User: A tryptophan sits among the strands and loops at this site on a cupin domain-containing protein from the Terrabacteria group. I have a 78-residue minibinder for it.

Target: MRTRAVQAYKVIIPASRPQGEPALQAHEGYEWLYVLSGALRLVLGADDLVLRSGEAAEFETRVPHWFDRADAKRVELLSLFGPHGERMHVRARPTQR

Starting binder: GEKLEVIPKENGVEIFIKDDDGVKLKIKITPDEDGNLSIEVELPGQVPLKYLFELAEFFNNVEFDSWEEFVEELKEQQ

Co-folded model of the target and the binder:
């Protein structure tokens, strides 16, 4: 059996997990995040952001980054990883601020 | 320290990273009807996010002829 396509990860941060202190990581690659439910705190370079359901971030993972729940609720998100410079053809849904 | 555990399931495999405080990372992998992998990652503890990247590299670069071979490859990582 062979894998035929790379699947996006469904990532779950449970409500039972204590919120942590930022522990930034940097590594070669590219990442795309899309929040399915809840609120995600994303620390990315100098930015400390909250992404809510339907919001997304794209970044080169050489930028120091870390994420956790932004509040007491469980977070679900989709995560895609690619090699440095690899372009992903994703149609972005309009995001309202 | 950290320990890696691979548990085969009837329709998939579960992978755990544990330390003295308990489970920090749980990965559930199930094959779909088309042979693709459905990967769900639960983060009950804080882990370096590079683990998620390293997991993605592993799945993007591994080829195997059967599910049993895949599970045996994962067990070599324990």

How do they meet?

Model: All structures and outcomes here come from computation, not from experiment. The binder's fourth strand pairs with the backbone of target K10 and I12. In the following loop, binder Q46 hydrogen-bonds to that tryptophan, W66, and to target D68. The binder's first helix then lies across target Y9, H27, F67 and F81.

User: Is I17V/F53R in the binder favourable or unfavourable for binding?

Model: Neither; it is predicted to be neutral, so the start remains the running best. On the helix, arginine keeps the phenylalanine's packing against target H27 and F81, perhaps through its long stem, but loses target E28. Position 17, on the second strand, has no lasting target contact either way.

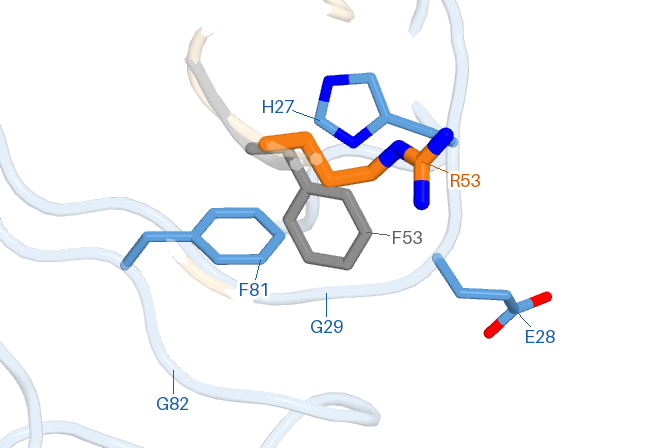
F53R, with the old side chain gray, the new one orange, and target residues including H27, E28 and F81 blue. Dashes in these pictures mark polar contacts in a single prediction; the discussion ignores those that don't recur across predictions.

User: Is Q46V/V62T predicted to be the better binder?

Model: No, far worse, with no reliable placement on the target. Valine cannot make the glutamine's hydrogen bonds to target W66 and D68. That is a plausible cause, although loop position 62, previously out of contact, changes too.

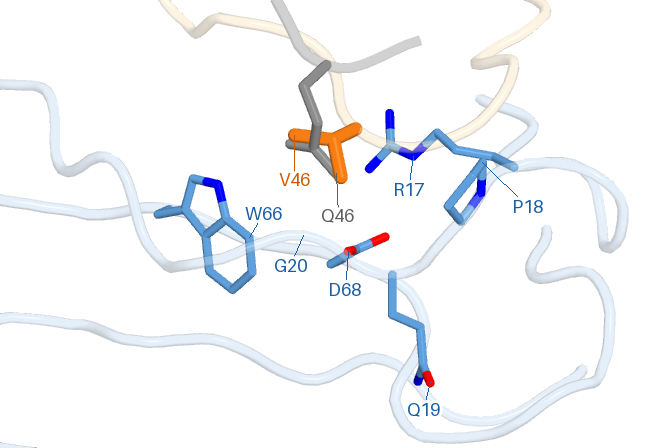
Q46V, overlaid on the earlier pose, near target W66 and D68.

User: Is binding lower or higher after G45A?

Model: Much higher, by prediction, making this the running best. The loop keeps its backbone hydrogen bond to target R17. Elsewhere, binder L37, E40 and L52 gain contacts with target Q7, K10 and V11 respectively, while binder V41 leaves target Y9 and binder F53 leaves target E28. Alanine may help by restricting a flexible loop.

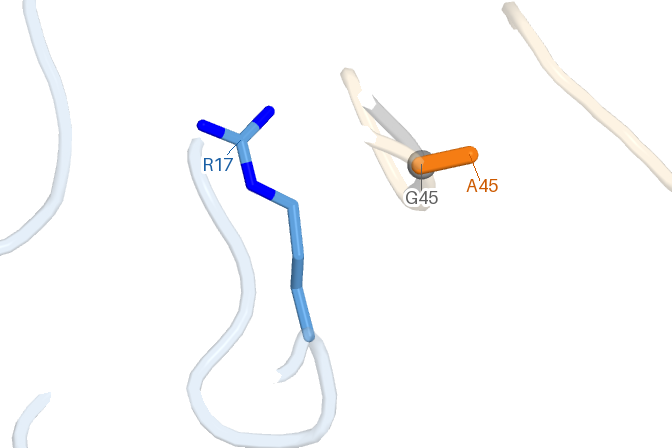
G45A beside target R17.

User: With A45 carried forward, is E42L favourable or unfavourable?

Model: Strongly unfavourable in the prediction, which finds no dependable pose. The strand's glutamate rests against target I12 and P14. Leucine might seem suited to those nonpolar neighbours, so the contacts don't explain the loss.

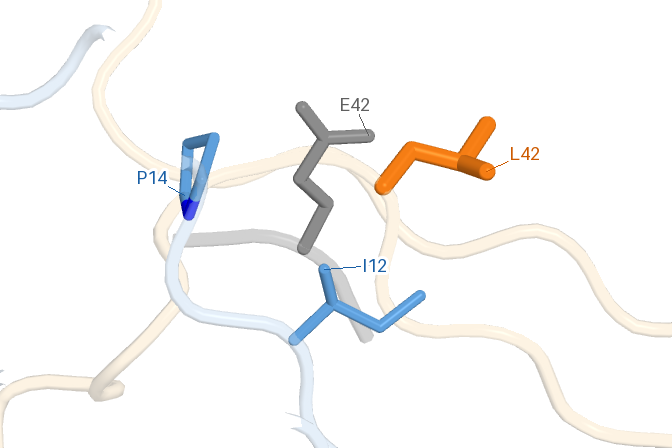
E42L, overlaid on the earlier pose, near target I12 and P14.

User: Is L49Y expected to bind better?

Model: No, far worse. On the helix, tyrosine keeps the leucine's contacts with target W66 and F67, adds target H65, and hydrogen-bonds to the F67 backbone. But the binder shifts, and its neighbouring residues lose their packing against target Q25, H27 and V11. The ring may be too bulky here.

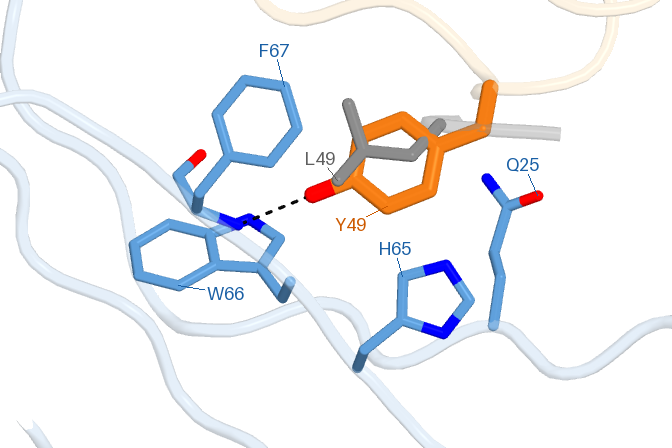
L49Y among target Q25, H65, W66 and F67.

User: Does E40L/L49V lower or raise binding?

Model: It lowers predicted binding sharply, leaving no trustworthy pose. Beforehand, binder E40 lies against target K10 and I12, and binder L49 against target W66 and F67. Strand and helix change together, so neither can be singled out.

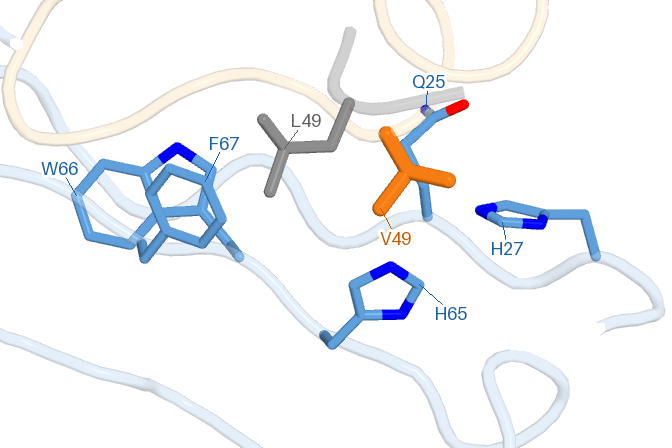
L49V, overlaid on the earlier pose, near target W66 and F67.

User: Is E57Y favourable or unfavourable?

Model: Very unfavourable, as modelled. The helix glutamate only grazes target P83, and tyrosine finds no stable partner. Binder F53 loses a contact with target G82, but that hardly explains so large a drop.

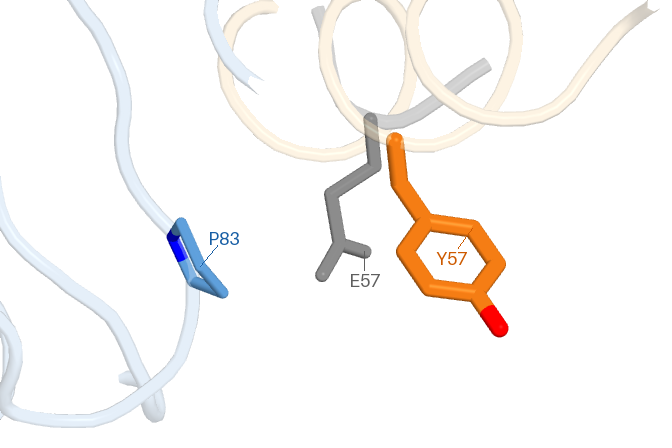
E57Y near target P83.

User: Is E42Q/N61D predicted to be the better binder?

Model: No, far worse, and its position on the target is uncertain. Glutamine keeps roughly the glutamate's shape at the spot facing target I12 and P14, so the lost charge may matter. However, N61D adds a charge at a helix position with no steady contact, and could also contribute.

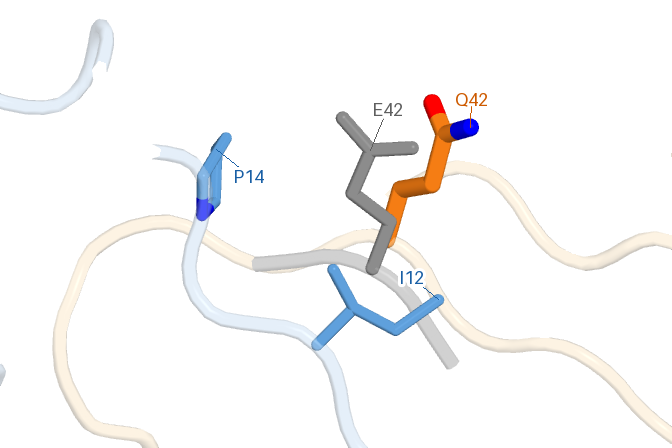
E42Q, overlaid on the earlier pose, near target I12 and P14.

User: Is binding lower or higher after V41I/L49P?

Model: Higher, as computed, and both mutations join the running best. Isoleucine preserves the strand pairing and adds packing against target Y9. Proline, often well tolerated at the start of a helix, keeps target W66 and trades target F67 for Q25 and H65. Binder L52 moves from target V11 to F67, and the backbone of binder K50 bonds to target Q25. Either mutation, or both, could supply the gain.

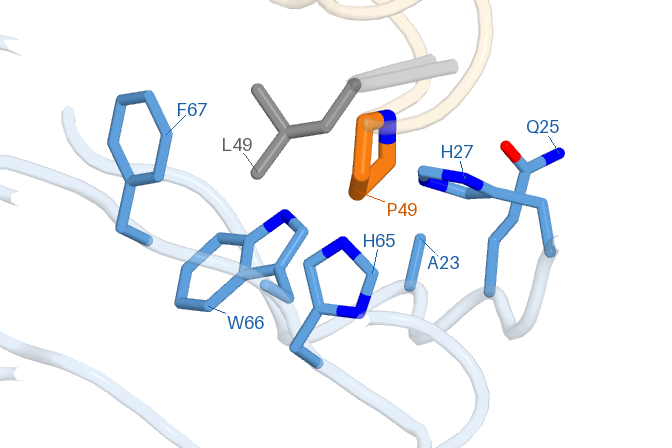
L49P among target Q25, H65, W66 and F67.

User: On that background, is E63L favourable or unfavourable?

Model: Unfavourable, the prediction says. This loop glutamate just brushes target R4, and leucine makes no lasting contact. A weak charge attraction may be lost, though the evidence is thin.

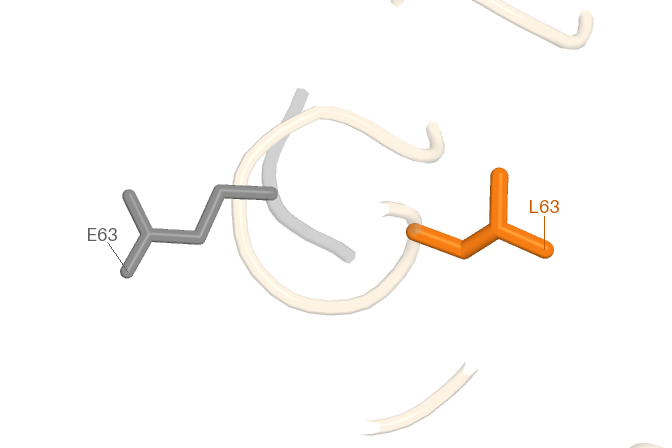
E63L, with the old binder overlaid on the new pose and no target residue close enough to draw.

User: Is P49I/E57R expected to bind better?

Model: No, worse. Isoleucine keeps target Q25 and H65 and adds a backbone hydrogen bond to Q25, but exchanges target W66 for F67. Position 57 stays out of contact. Despite some new contacts nearby, binder F53 and N60 lose packing against target T61 and Y9 respectively. The two mutations' effects cannot be separated.

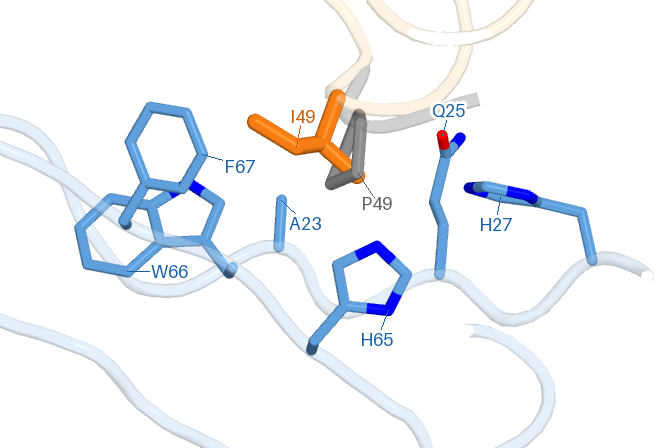
P49I among target Q25, H65, W66 and F67.

User: Does L37D lower or raise binding?

Model: It lowers modelled binding greatly. The strand's backbone hydrogen bond to target Q7 survives, so the contacts offer no explanation. Aspartate is a poor strand former and might unsettle the binder itself.

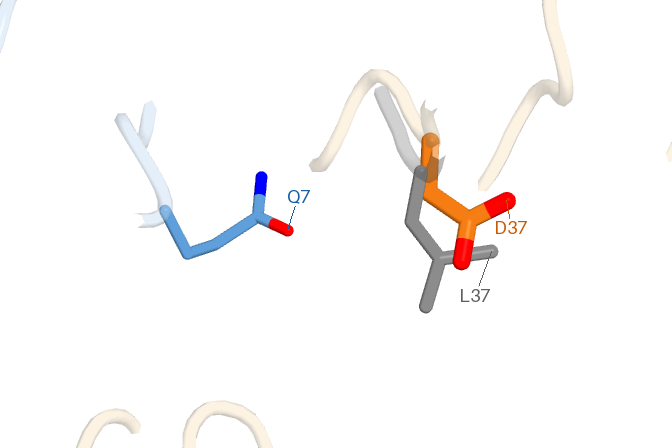
L37D beside target Q7.

User: Is E42M/Q46N favourable or unfavourable?

Model: It is predicted to be strongly unfavourable, with no convincing pose. Methionine replaces the glutamate lying against target I12 and P14, and the shorter asparagine may not reach target D68 as glutamine does. Either could be responsible.

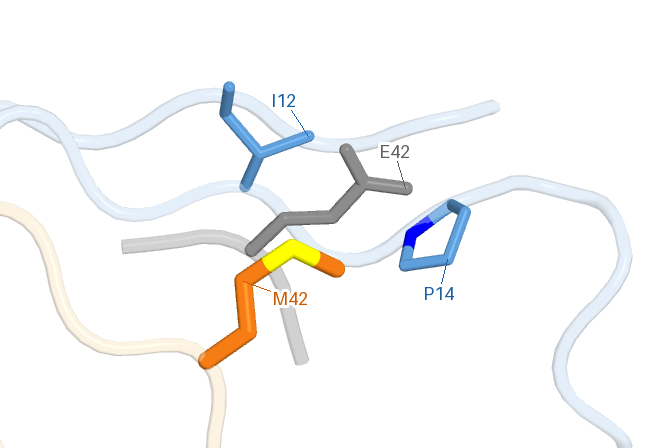
E42M, overlaid on the earlier pose, near target I12 and P14.

User: Is P44T/N60R predicted to be the better binder?

Model: No, far worse, and it cannot be placed reliably. On the helix, binder N60 packs against target Y9 and hydrogen-bonds to both it and the target F81 backbone, an arrangement arginine may not fit. Binder P44 only skims target P14 and R17, but replacing it could loosen the loop.

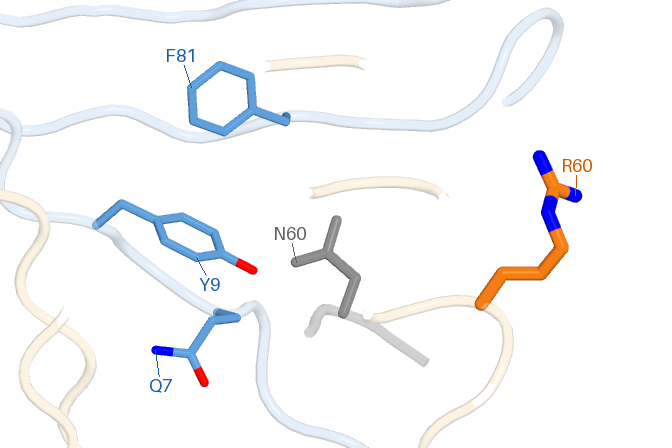
N60R, overlaid on the earlier pose, near target Q7, Y9 and F81.

User: Is binding lower or higher after K50E?

Model: Neither; predicted binding is essentially the same, and the running best keeps lysine. Both residues bond to target Q25 through the backbone and lean on target H27, suggesting that the sign of the charge matters little at this helix position.

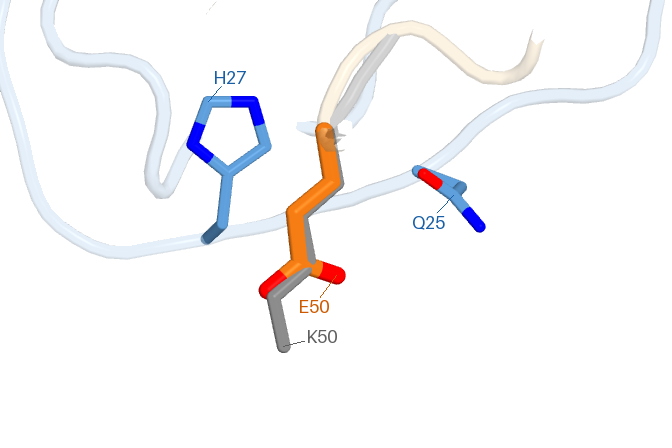
K50E beside target Q25 and H27.

User: Is Y51E favourable or unfavourable?

Model: Neither; it looks neutral in the prediction, so tyrosine stays. Either side chain makes only glancing contact with target Q25, which probably explains why this helix position tolerates the change.

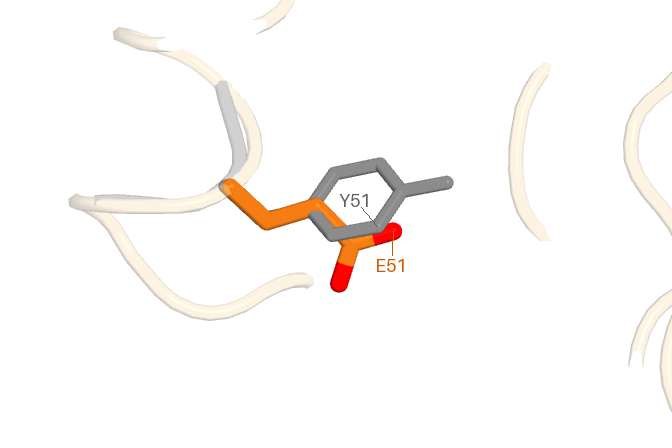
Y51E, with no target residue close enough to draw.

User: Is E42F/P49K expected to bind better?

Model: No, far worse, with no credible pose. It replaces both the glutamate against target I12 and P14 and the proline against target Q25, H65 and W66. Every variant lacking binder E42 fares badly, though only E42L isolates that position.

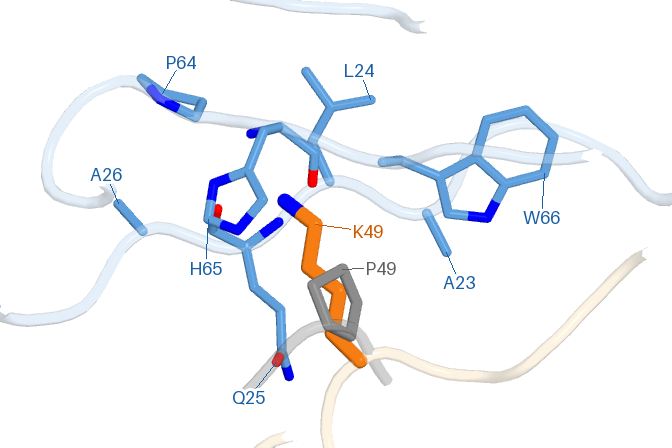
P49K, overlaid on the earlier pose, near target Q25, H65 and W66.

User: Which design is best overall?

Model: V41I/G45A/L49P, which is predicted to bind far better than the start and has a confidently modelled interface.

Its sequence: GEKLEVIPKENGVEIFIKDDDGVKLKIKITPDEDGNLSIEIELPAQVPPKYLFELAEFFNNVEFDSWEEFVEELKEQQ

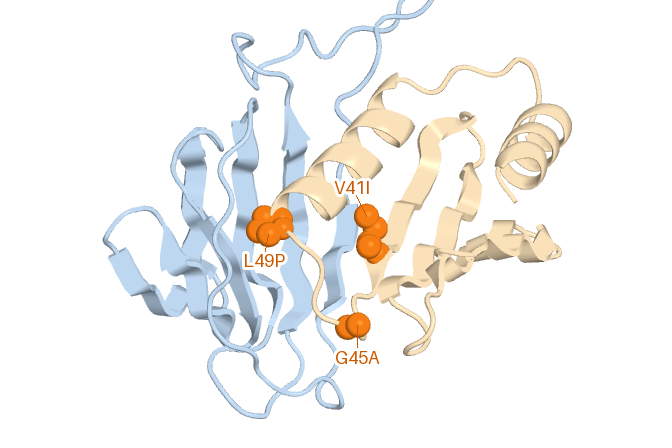
The final complex, with the target pale blue, the binder pale orange, and the side chains changed by V41I/G45A/L49P as orange spheres.

User: What does this target want from a binder?

Model: The predictions favour a strand, binder positions 37 to 42, whose backbone bonds to target Q7, K10 and I12. It carries leucine at 37, hydrophobic side chains at 39 and 41 against target Y9, and glutamate at 42. In the following loop they favour alanine over glycine at 45, beside target R17, and probably glutamine at 46 to reach target D68.

On the helix, the favoured design sets a compact proline at 49 against target Q25, H65 and W66, though that gain comes paired with V41I. Binder L52, F53, A56 and F59 together cover the target's aromatic F67, F81 and Y9, and binder N60 adds hydrogen bonds. Binder positions 50, 51 and 53 tolerate the charged replacements tried.

The predictions argue against replacing binder E42, and against aspartate at 37, tyrosine at 49 or 57, and leucine at 63, even though positions 57 and 63 scarcely meet the target.